Q: The target is yeast cytoplasmic dynein intermediate light chain DYN3: MDNCNAWDKLLSQNESTINSTETATITAIIYSPSSKTLHQFINICFPEGSNSILDTTLINYATIGWTNDLKENYSVDVYTLIRNTDDALDLLKPFLQEHSSKVRWLILLDWTLNDQKLWLNELSYAFNKIKQLNDDNEFSVWCLNSGEILNLQRHTTVWQSVHIDFILQTLRSFCYFNDSSLFYICEDHTEEKREEAQRLKYQELLKHFCEDRDMKDHIEMVKRSEILIPKGCDSIGLIKTVDERFEPTEVKEQHFLARYMDFIPTIDKIREDRKTTSGIDLDKLYPLEVFKVNIQEELGKMFAKYRENSRI

The starting nanobody, numbered sequentially along its chain, is: QVQLQESGGGLVQPGGSLRLSCAASGFTFSHYAMYWVRQAPEKGLEWVSTISGSGGYTYYKDSVKGRFTVSRDNAKNTLYLQMNSLKPEDAAQYYCATRGDFWTGYQLDYRGQGTQVTVSS

A: All structures and binding effects here are computed, from modelled complexes and their interface scores, rather than measured.

Q: What do the binder substitutions Phe102Tyr, Trp103Ser and Gln107Glu do in CDR3?

A: Phe102 rests against target Gln153, Trp103 grazes target Arg224, and Gln107 has no steady partner. The step comes out slightly behind in the prediction, so the start remains the current lead. Glu107 hydrogen-bonds to the target's Ser225 and Arg224 backbone, but Tyr102 and Ser103 make only faint contact, which may offset that gain.

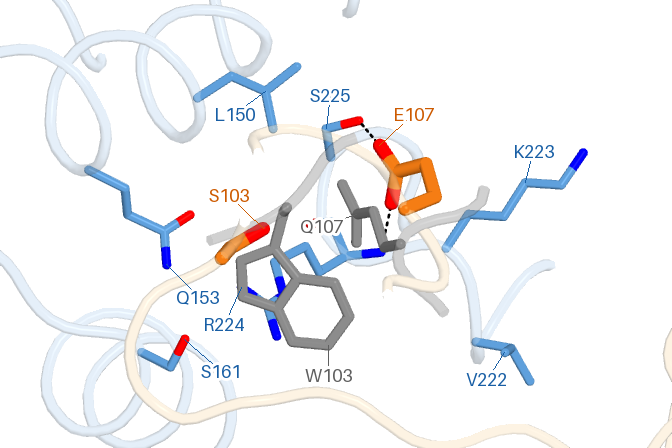
Gln107Glu and Trp103Ser near target Gln153, Ser161 and Arg224, with old side chains gray, new ones orange and target residues blue. Only one of the repeated predictions is pictured each time, with dashes for its possible hydrogen bonds; the discussion ignores those that don't recur across predictions.

Q: And Tyr57Asp, in CDR2?

A: Tyr57 lies across target Gly237, Lys240, Thr241 and Glu244. Replacing it is computed to be strongly unfavorable, with no reliable placement of the binder. Aspartate probably gives up the ring's broad contact while bringing negative charge near Glu244.

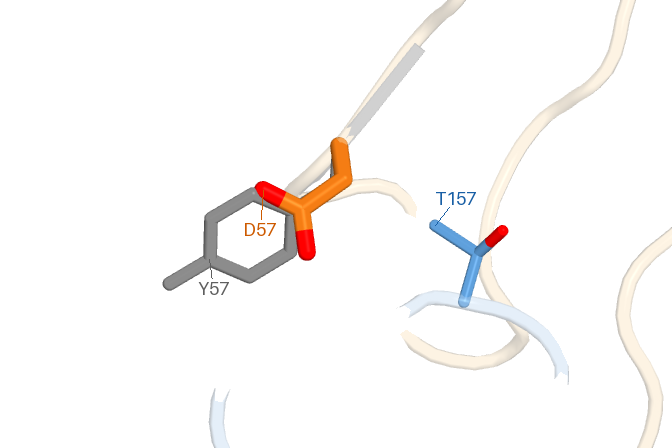
Tyr57Asp, with target Thr157.

Q: What about nearby Tyr59Trp?

A: Tyr59 sits on a hydrophobic target patch of Met221, Val222 and Leu238. Tryptophan is far inferior by the score and leaves the pose uncertain. The larger ring may not fit there.

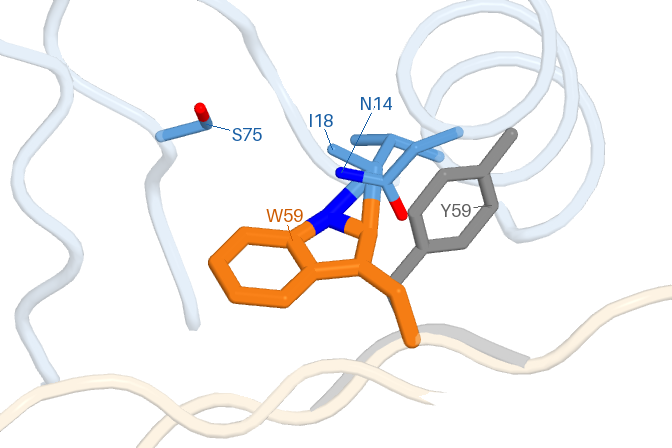
Tyr59Trp, with target Asn14, Ile18 and Ser75.

Q: How do Ala33Thr, Trp103Tyr and Gln107Glu fare?

A: Ala33, in CDR1, brushes target Thr241 and Val242; Trp103 and Gln107 make little or no contact. This step comes out ahead in the prediction and becomes the current lead. Thr33 hydrogen-bonds to the backbone of both those target residues, Glu107 again engages target Arg224 and Ser225, and Tyr103 grazes target Arg154. The binder shifts, losing contacts that include Arg99's salt bridge to target Asp165. Threonine's small, hydroxyl-bearing side chain plausibly suits the exposed backbone, though its effect is not isolated.

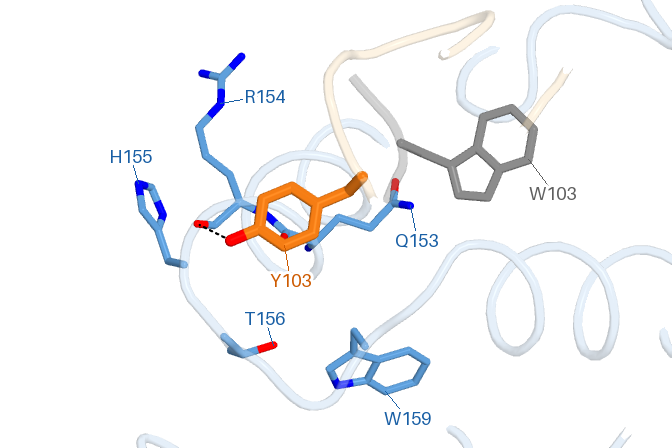
Trp103Tyr, with target Gln153, Arg154 and Trp159.

Q: What follows from Thr33Val, Ser52Tyr and Tyr57His?

A: Thr33 holds those backbone bonds, Ser52 in CDR2 hydrogen-bonds to target Glu244, and Tyr57 covers the adjoining helix. The variant falls far behind in the prediction, without a dependable pose. Lost hydrogen bonds, crowding at 52 or the smaller ring at 57 could each contribute.

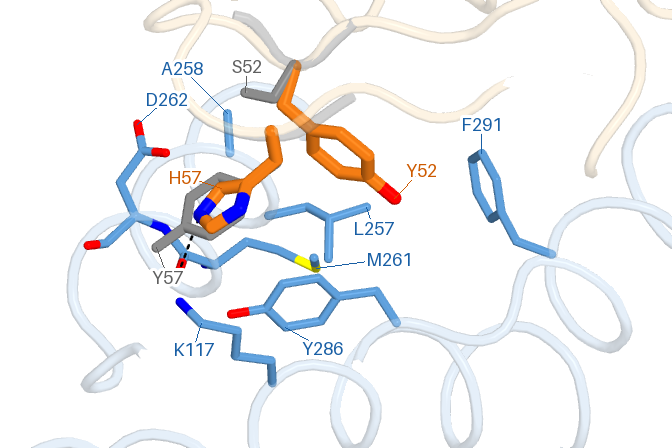
Tyr57His and Ser52Tyr, with target Leu257, Met261 and Tyr286.

Q: And Thr33Trp with Tyr106Glu?

A: Thr33 bonds to the target backbone, while Tyr106 in CDR3 only skims target Leu150. The pair is computed to be highly unfavorable, and its contacts cannot be trusted. Tryptophan may be too bulky at 33, although the added charge could also matter.

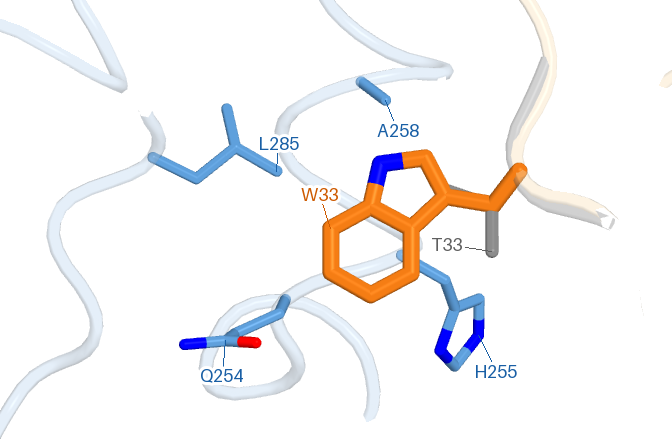
Thr33Trp, with target Gln254, His255 and Leu285.

Q: What of His31Asp, Phe102Ser and Leu108Tyr?

A: His31 in CDR1 lightly touches target Arg245, Phe102 now grazes target Gln160, and Leu108 in CDR3 has no steady partner. The result is superior by the score and becomes the current lead. Asp31, Ser102 and Tyr108 merely brush target Arg245, Ser161 and Val222, respectively, which explains little. A shift in pose restores binder Tyr59's contact with Val222 and may help.

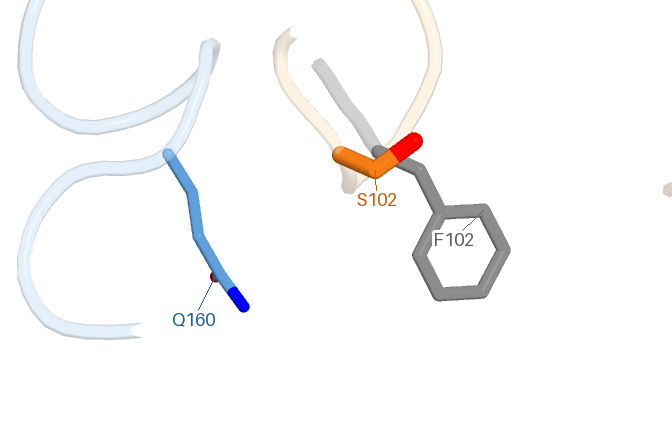
Phe102Ser, with target Gln160.

Q: What happens with Asp31Ser, Gly100Arg and Tyr106Asp?

A: The old residues just reach target Arg245, Ser161 and Arg224, respectively. The step is about level in the prediction and is not kept. Binder Asp101 gains a salt bridge to target Lys292, but Arg100 brings positive charge near that same lysine, perhaps cancelling the benefit.

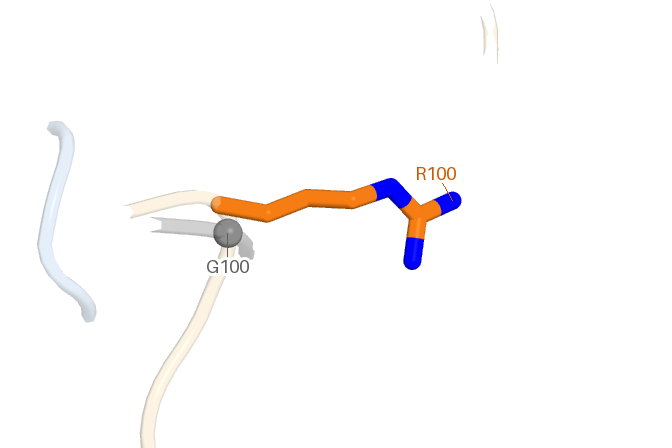
Gly100Arg, with no target residue close enough to draw.

Q: And Asp31Ser and Tyr106Ser with Gly53Trp?

A: Positions 31 and 106 are peripheral, while Gly53 in CDR2 bonds through its backbone to target Glu244. The score is essentially unchanged, so the current lead stays. Trp53 hydrogen-bonds to Glu244 and lies against it and target Arg245, and CDR3 gains bonds to target Ser161. There seems to be room for bulk, but the added contacts bring no evident advantage.

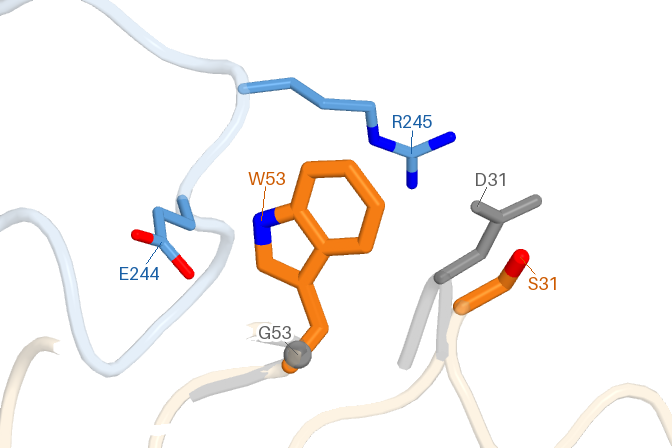
Gly53Trp and Asp31Ser, with target Glu244 and Arg245.

Q: Suppose Arg99Glu accompanies Asp31Ser and Tyr106Ser instead?

A: Arg99, in CDR3, hydrogen-bonds to the target's Val222 backbone and lies against its Arg224 despite their like charges. This version is far inferior by the score, with no credible pose. Both serines were tolerated in the previous step, which points to Glu99. It probably fails to replace arginine's reach and hydrogen-bond donors.

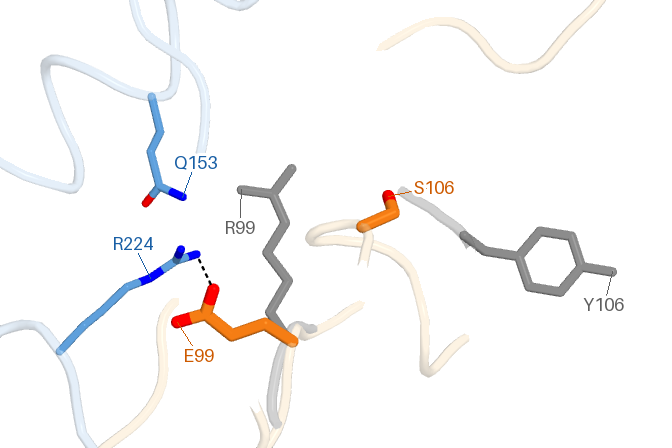
Arg99Glu and Tyr106Ser, with target Gln153 and Arg224.

Q: What about Thr50Met with Asp31Ser and Tyr106Ser?

A: Thr50, in CDR2, lightly contacts target Val222 and Thr241. The combination is computed to be unfavorable. Met50 presses against Thr241, so crowding is possible, but the contacts give no clear explanation.

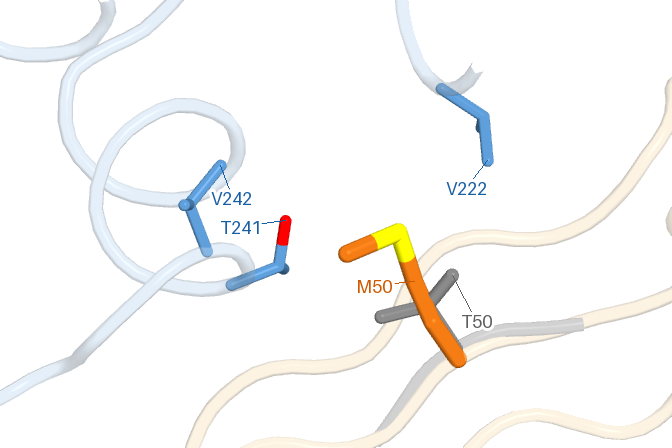
Thr50Met, with target Val222, Thr241 and Val242.

Q: And Tyr35Trp with Asp31Ser and Tyr106Ser?

A: Tyr35, in CDR1, rests on target Val222. The prediction is roughly a tie, leaving the current lead in place. Trp35 only grazes target Val222 and Val242, while binder Arg99 and Asp109 gain salt bridges to target Asp165 and Arg224, respectively. Looser packing may balance those gains.

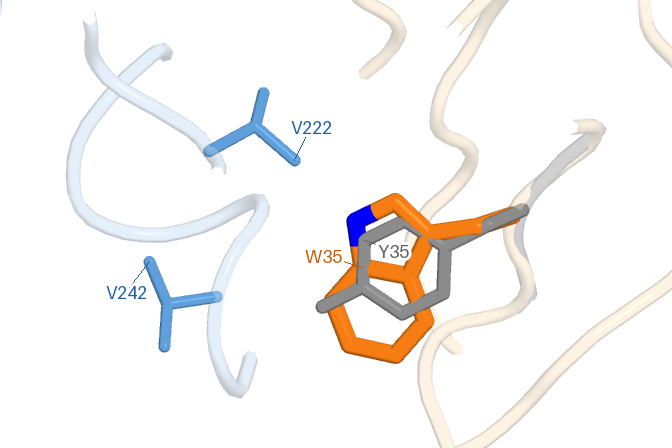
Tyr35Trp, with target Val222 and Val242.

Q: How do Asp31Ser, Thr98Lys, Ser102Arg, Tyr106Asp and Tyr108Phe fare?

A: Thr98 in CDR3 has no steady target contact, and the others touch only lightly. This set comes out ahead in the prediction and becomes the current lead. Arg102 hydrogen-bonds to the backbone of target Gln153 and Thr156, Phe108 settles against target Val222, and the binder's backbone at 101 to 103 bonds to target Ser161. Ser31 and Asp106 stay peripheral, and Lys98 finds no partner. Arginine's reach and phenylalanine's hydrophobic fit are plausible contributors, but neither is tested alone.

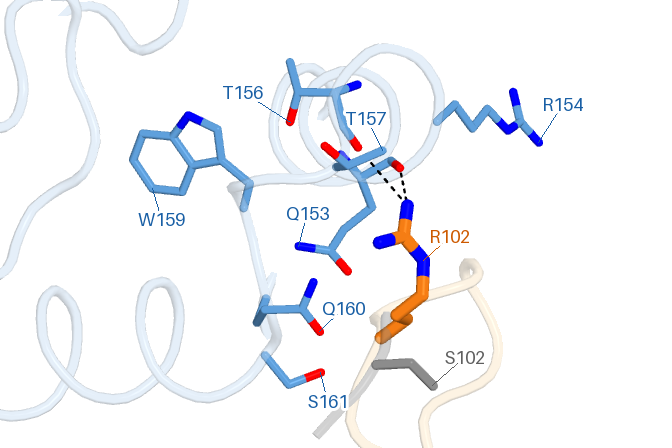
Ser102Arg, with target Gln153, Thr156 and Ser161.

Q: What about Tyr57Trp with the reversion Lys98Thr?

A: Tyr57 covers target Gly237, Lys240 and Glu244, while Lys98 lacks steady contact. The pair is inferior by the score. Trp57 keeps the same partners and Thr98 has none, but CDR3 loses backbone bonds to target Ser161 and Gln153. Either substitution might disturb how that loop sits.

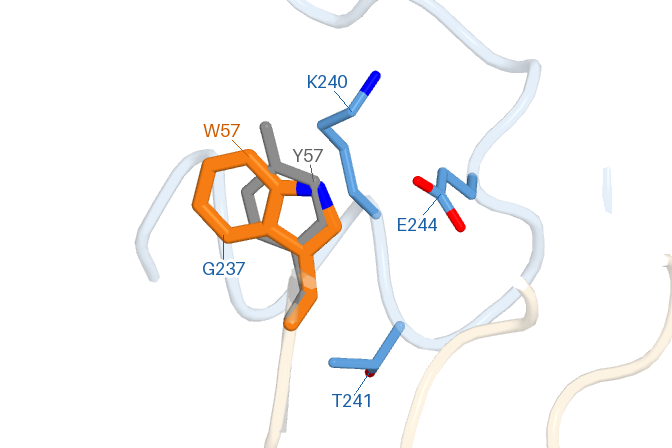
Tyr57Trp, with target Gly237, Lys240, Thr241 and Glu244.

Q: Which design is best overall?

A: The current lead, which has a confidently modelled interface and comes out far ahead of the start in the prediction. It carries His31Ser, Ala33Thr, Thr98Lys, Phe102Arg, Trp103Tyr, Tyr106Asp, Gln107Glu and Leu108Phe.

Its sequence is: QVQLQESGGGLVQPGGSLRLSCAASGFTFSSYTMYWVRQAPEKGLEWVSTISGSGGYTYYKDSVKGRFTVSRDNAKNTLYLQMNSLKPEDAAQYYCAKRGDRYTGDEFDYRGQGTQVTVSS

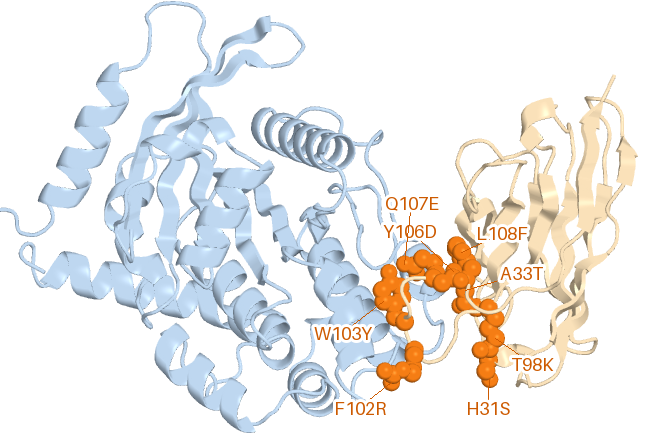
The final complex, with the target pale blue, the binder pale orange and side chains that differ from the start as orange spheres.

Q: What does this target want from a binder?

A: The predictions favor tyrosines at binder positions 57 and 59, covering the target's Gly237 helix and the hydrophobic patch around Val222, which binder Trp47 and Phe108 also contact. They favor small polar groups nearby: binder Thr33 for the target's Thr241 and Val242 backbone, and binder Ser52 and Ser54 for target Glu244.

In CDR3, the favored design offers long hydrogen-bond donors, Arg99 and Arg102, to the target backbone. Its Glu107 pairs with target Arg224, its Tyr103 lies against target Ile149 and Leu150, and its own backbone engages target Ser161.

The predictions argue against aspartate at 57 and tryptophan at 59. From combined substitutions, and so less certainly, they also disfavor glutamate at 99, histidine or tryptophan at 57, and extra bulk at 33, 50 or 52.